Designing a minibinder against endoribonuclease L-PSP

The starting design is an 82-residue minibinder that lays its fourth strand alongside a strand near the N-terminus of its target, endoribonuclease L-PSP from Oscillospiraceae. None of these binders has been made or assayed, so every structure and outcome is a prediction.

Target sequence: MKHEKIQIVPPNSLKTKWSRAIRYGDLIFTTAHSAARPDGSMPTTPEEQIRGCFESLKNTLEAGGSGMDMVLHCDCFLAHREDFALMNQIFDEYFLGQGVPTTRSVTEVTFTAPKFLFEIQAIAGVKD

Starting design: VSDERRDVVTVDGYRVRFLVRLSPYPKSPDRPLYVVRVVLLDADDQSDDFSSPSAKLNLLTTWDPAEQSLEDLAREIVDAYR

Folding the sequences together gives this model.
Amino acid sequence: MKHEKIQIVPPNSLKTKWSRAIRYGDLIFTTAHSAARPDGSMPTTPEEQIRGCFESLKNTLEAGGSGMDMVLHCDCFLAHREDFALMNQIFDEYFLGQGVPTTRSVTEVTFTAPKFLFEIQAIAGVKD
Amino acid sequence: VSDERRDVVTVDGYRVRFLVRLSPYPKSPDRPLYVVRVVLLDADDQSDDFSSPSAKLNLLTTWDPAEQSLEDLAREIVDAYR
């Protein structure tokens, strides 16, 4: 049983300041994921950002050998509480029917830049 | 049986070592996806340990052989590191 702090890097996402995710044993911890595209552009609508974040999270977990069905906890961050109902609709598209439901928190926040509307971070397990 | 495959690619003065394992999450039923452990070493570093402290990078990523070769992936990793 080797416990190593291993960086998870989905294709074309290497970072030098912090890791997109870390795998330690059978656990994965992700950074907060935004909907930023590889070219740095940001979708402008809440729906596009929420979907982009969930897709980005899915890709990161899969790069670590996990998947959306193995999310143990997630923190969801909204710029505007009025987007909560929309976020829940899209959340169900990604998380409903994935076995035991994840734990979750949802919080209204002030992001570091006004272009951010939604971010998510997660803790996931790895099947064996 | 979860078989691991080991590969090495030399790119621009680096050795890029891969430990390749089939992902339980394929792209589609007919399109497998792999999880790869990647270790980036200087060309003269002969370490065989994927946990070596001499590694310049040590990471996990996906590899989709329908999109690229391991040689292509190695080049991407070296280019991003440099």

Binder Leu60 makes backbone hydrogen bonds with target Gln7 and Val9, and its side chain rests against target Ile6, Ile8 and Arg23. Binder Leu59, Thr61 and Thr62 extend this contact. On one flank, binder Arg37 and Ser51 meet target Glu4. On the other, binder Tyr25 and Val35 lie against the target loop that includes Gly65 to Asp69.

Trial 1. The mutation T62K replaces a threonine on the binder's fourth strand that touches only Ala63, in a target helix. Predicted affinity rises, and the variant becomes the running best. Lys62 keeps that contact, lies against target Pro11, hydrogen-bonds to Asn59 and forms a salt bridge with Glu62. Its length probably carries a positive charge to partners that threonine cannot reach.

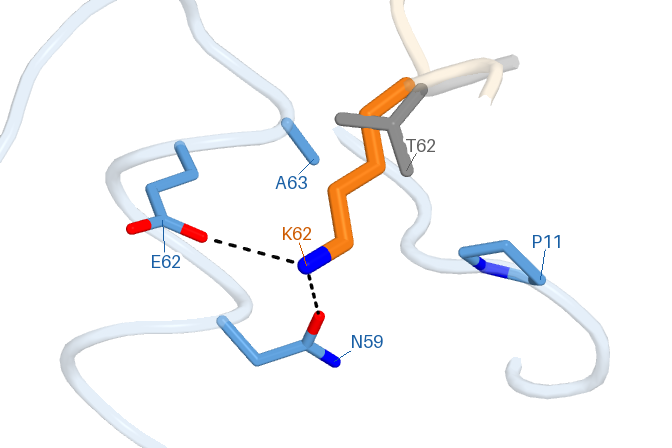
T62K, with the old side chain in gray, the new one in orange, and target Pro11, Asn59, Glu62 and Ala63 in blue. These views use one predicted model apiece and draw its polar contacts as dashes; the text follows the consensus of the predictions, so the two can differ.

Trial 2. F50W and S51Q change a binder loop in which Phe50 has no lasting contact with the target and Ser51 hydrogen-bonds to target Glu4. The pair is predicted to be advantageous, and both are carried forward. Trp50 finds no consistent partner either, while Gln51 keeps the hydrogen bond and also packs against Glu4. That closer fit may account for the gain, but neither mutation is tried alone.

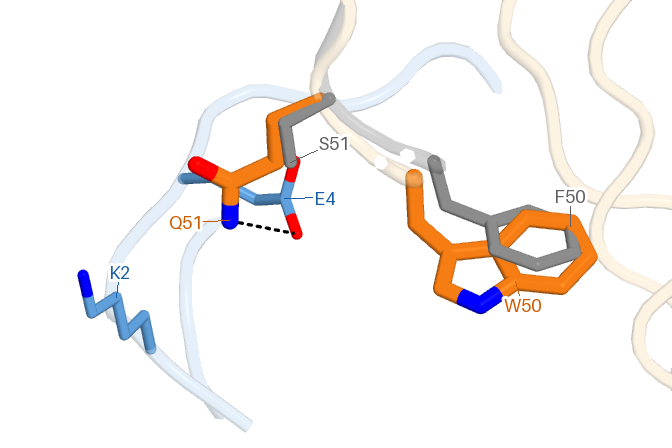
S51Q and F50W, shown with target Lys2 and Glu4.

Trial 3. On the binder's third strand, R37Y replaces an arginine that forms a salt bridge with target Glu4 and touches Ile6. Computed binding goes down sharply. Tyr37 rests against target Met1 and Ile6, but the salt bridge is gone, which suggests that nonpolar contact is a poor exchange for the charge pair.

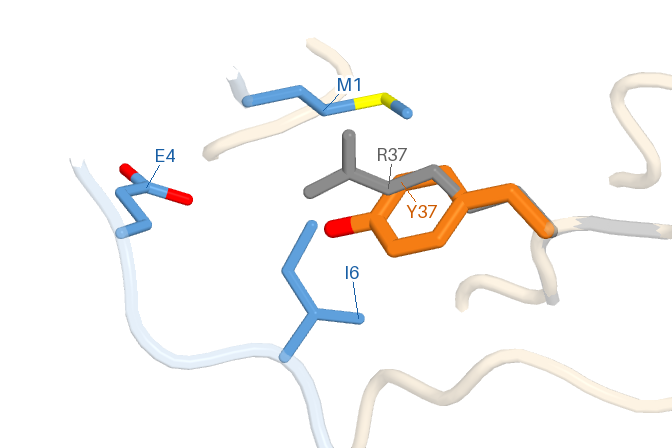
R37Y, shown with target Met1, Glu4 and Ile6.

Trial 4. K62R substitutes another positive side chain for the lysine that meets target Pro11, Asn59, Glu62 and Ala63. The variant underperforms the running best in silico. Arg62 keeps the salt bridge and the Ala63 contact, but loses the Asn59 hydrogen bond and the packing against Pro11 and Glu62. Lysine's shape therefore seems to matter along with its charge.

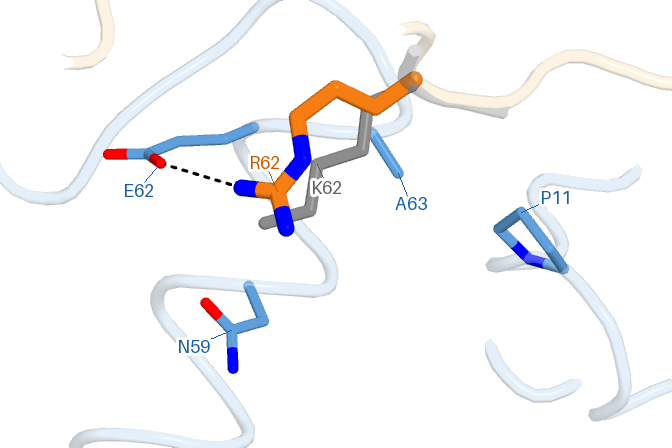
K62R, with target Pro11, Asn59, Glu62 and Ala63.

Trial 5. Y25N and R37K alter both flanks. Binder Tyr25 lies along target Ser66, Gly67 and Asp69, hydrogen-bonding to the last, while binder Arg37 pairs with target Glu4. Predicted affinity falls steeply, and the binder cannot be placed reliably on the target. Losing the ring, shortening the charged side chain, or both could be responsible.

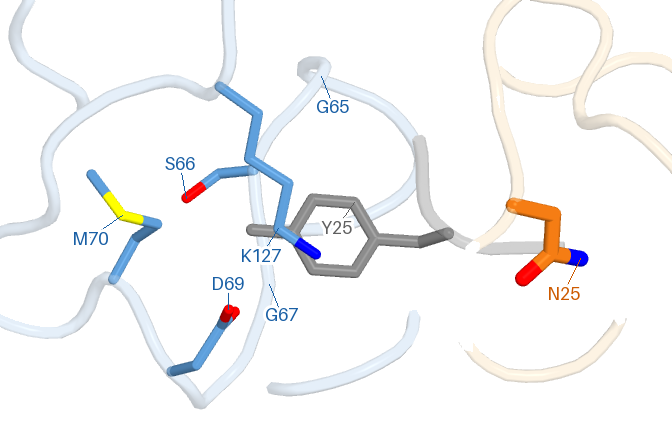
Y25N, with target Gly65, Ser66, Gly67, Asp69, Met70 and Lys127.

Trial 6. Y25L changes only the tyrosine that covers the target loop and bonds to its Asp69. The mutation is predicted to be very damaging. Leu25 touches target Glu62 and Lys127 instead, and binder Val35 comes away from target Gly65. A branched side chain probably cannot lie along this glycine-rich stretch as a flat ring does, and leucine has no hydroxyl to offer.

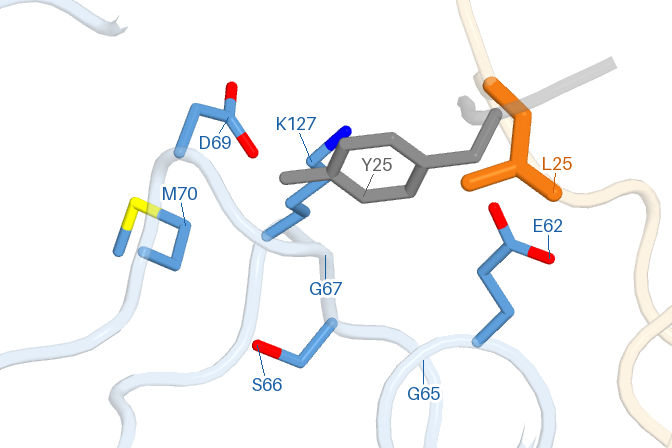
Y25L, with target residues including Glu62, Ser66, Gly67, Asp69 and Lys127.

Trial 7. K62T restores the starting threonine in place of the lysine that bonds to target Asn59 and Glu62, now with binder Trp50 and Gln51 present. Computed binding goes down by a wide margin. Thr62 again reaches only target Ala63. The changes in the binder loop apparently cannot stand in for the lysine, which stays.

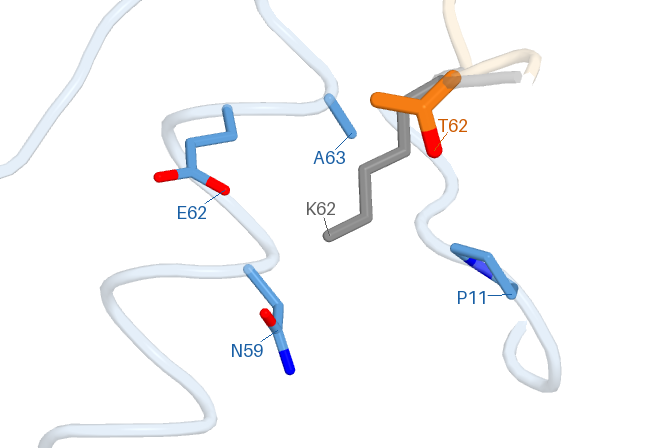
K62T, with target Pro11, Asn59, Glu62 and Ala63.

Trial 8. With Y25I, a beta-branched side chain replaces the ring that sits on target Ser66, Gly67 and Asp69. Predicted affinity falls far below that of the running best. No dependable bound arrangement emerges, so there are no new contacts to interpret, though the result fits the idea that hydrophobicity alone is not enough here.

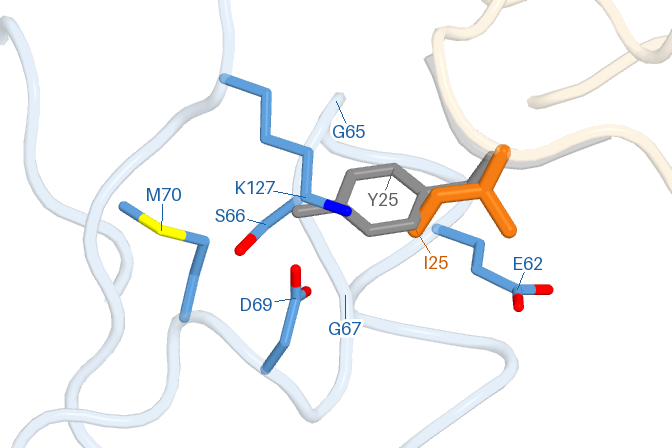
Y25I, with target residues including Glu62, Gly65, Ser66, Gly67 and Asp69.

Trial 9. L60F and K62L replace the leucine resting on target Ile6, Ile8 and Arg23 and the lysine bonded to target Asn59 and Glu62. Together they underperform badly in silico. Phe60 keeps leucine's partners and the strand pairing. Leu62 touches target Glu62 and Ala63 but makes neither polar bond, and binder Gln51 loses its hydrogen bond to target Glu4. The missing polar interactions are a plausible cause, although the phenylalanine may also contribute.

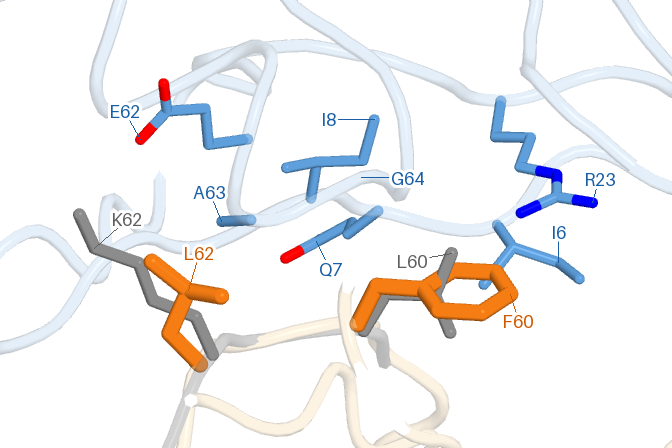
L60F and K62L, with target Ile6, Gln7, Ile8, Arg23, Glu62, Ala63 and Gly64.

Trial 10. L60P puts proline where the binder backbone pairs with target Gln7 and Val9. Computed binding goes down drastically, and the complex has no trustworthy pose. Proline lacks an amide hydrogen and constrains the backbone, so it probably disrupts the pairing between strands.

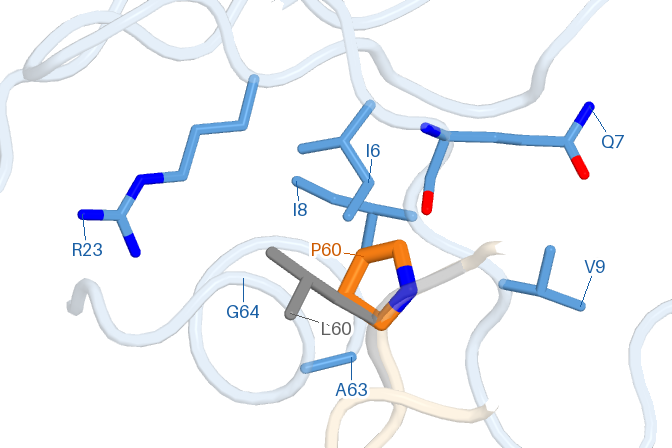
L60P laid onto the earlier design's pose, with target residues including Ile6, Gln7, Ile8, Val9 and Arg23.

Trial 11. Y25F removes just the hydroxyl from the tyrosine that hydrogen-bonds to target Asp69. This is predicted to be damaging, though less so than leucine or isoleucine. Phe25 stays against target Ser66 and Gly67 and also touches Gly65, Met70 and Lys127, but loses Asp69. The ring seems to provide the fit against the loop, with the hydroxyl adding a useful bond.

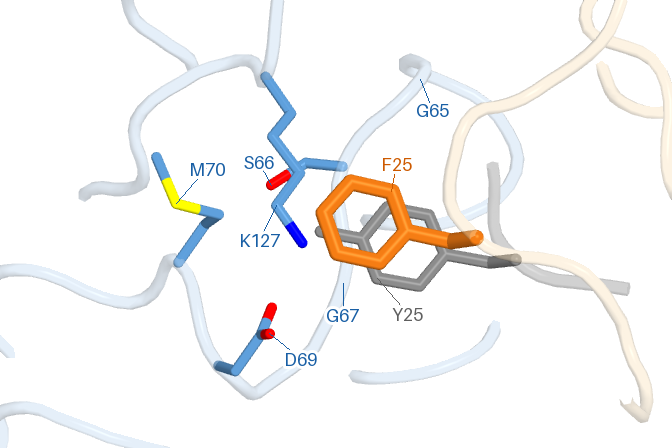
Y25F, with target Gly65, Ser66, Gly67, Asp69, Met70 and Lys127.

Trial 12. Y25M puts a flexible side chain in place of the same tyrosine on target Ser66, Gly67 and Asp69. Predicted affinity falls a long way. Met25 touches target Ser66, Met70 and Lys127 but gives up Gly67 and Asp69, and binder Val35 again leaves target Gly65. Flexibility appears to be no substitute for a flat aromatic face.

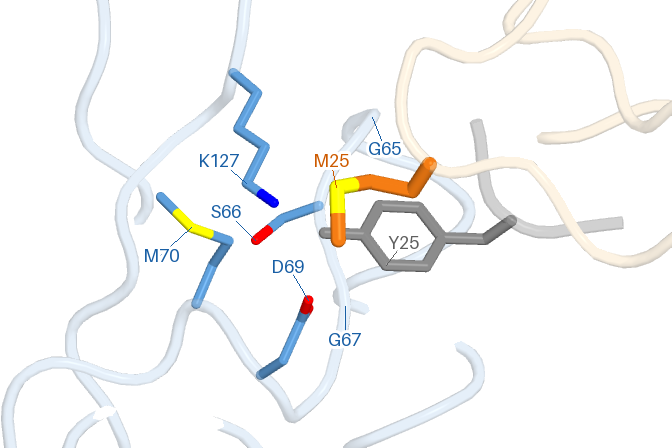
Y25M, with target Gly65, Ser66, Gly67, Asp69, Met70 and Lys127.

Trial 13. L60Y exchanges the leucine against target Ile6, Ile8 and Arg23 for tyrosine. In silico, it underperforms the running best. Tyr60 has the same partners and backbone hydrogen bonds, so the contacts do not explain the loss. The larger, more polar ring may simply suit this patch less well.

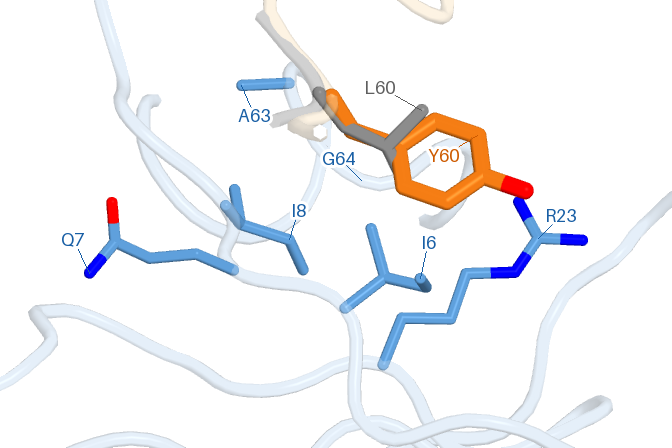
L60Y, with target Ile6, Gln7, Ile8, Arg23, Ala63 and Gly64.

Trial 14. N58W enlarges a residue on the binder's fourth strand that only grazes target Ile6 and Gln7. The change is predicted to be severely damaging. Trp58 is just as marginally in contact, so the interface offers no clear reason. One possibility is that its bulk disturbs the binder's own structure.

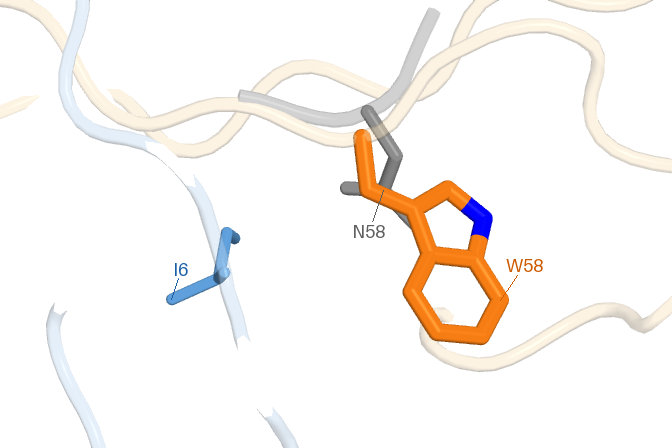
N58W, shown with target Ile6.

Trial 15. L60G removes the side chain lying on target Ile6, Ile8 and Arg23, and T61S trims the threonine that hydrogen-bonds to the backbone of target Val9. Computed binding goes down steeply, with no convincing placement of the binder. Lost packing and a floppier strand are likely causes, but the two mutations cannot be judged separately.

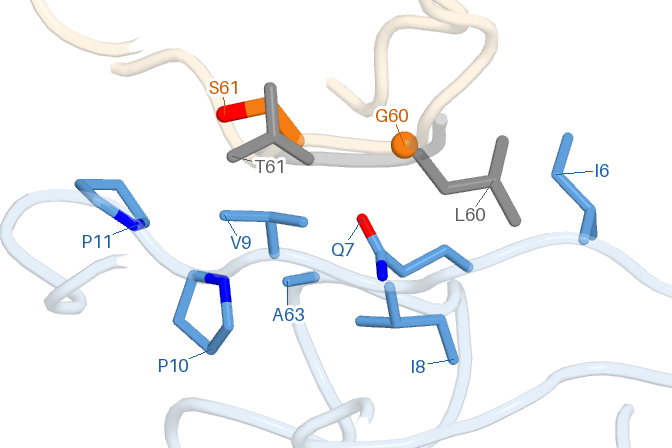
L60G and T61S laid onto the earlier design's pose, with target Ile6 through Pro11 and Ala63.

Trial 16. L59F replaces a leucine on the pairing strand that, in the running best, touches target Val9. The variant outperforms in silico, and the mutation is kept. Phe59 lies against both Gln7 and Val9, regaining a contact that leucine makes in the starting design. Its broader face probably covers this side of the target strand more fully.

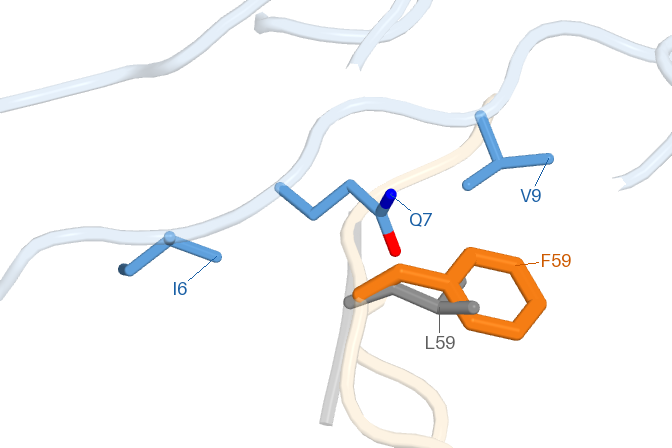
L59F, with target Ile6, Gln7 and Val9.

The best design overall carries F50W, S51Q, L59F and T62K. Its predicted binding is far better than that of the start, and its interface is modelled with confidence.

Final design: VSDERRDVVTVDGYRVRFLVRLSPYPKSPDRPLYVVRVVLLDADDQSDDWQSPSAKLNFLTKWDPAEQSLEDLAREIVDAYR

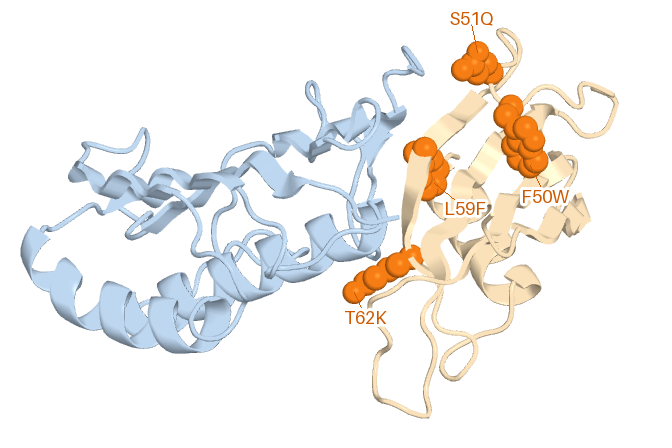
The whole final complex, with the target in pale blue, the binder in pale orange and the side chains that differ from the start as orange spheres.

The predictions favor a binder that pairs a strand with target Gln7 and Val9. On that strand they prefer leucine at position 60, against target Ile6, Ile8 and Arg23, and phenylalanine at 59, with Thr61 retained to bond to the target backbone. Position 62 does best with lysine, which reaches both Asn59 and Glu62 of the target. On the flanks, they favor binder Arg37 for its salt bridge to target Glu4, and binder Tyr25, with its ring on the target loop and its hydroxyl toward Asp69. Binder Gln51 also meets Glu4, though its benefit is seen only together with Trp50. They argue against nonaromatic residues at 25, trading away the positive charge at 37 or 62, tryptophan at 58, and proline or tyrosine at 60, as well as paring down positions 60 and 61 together.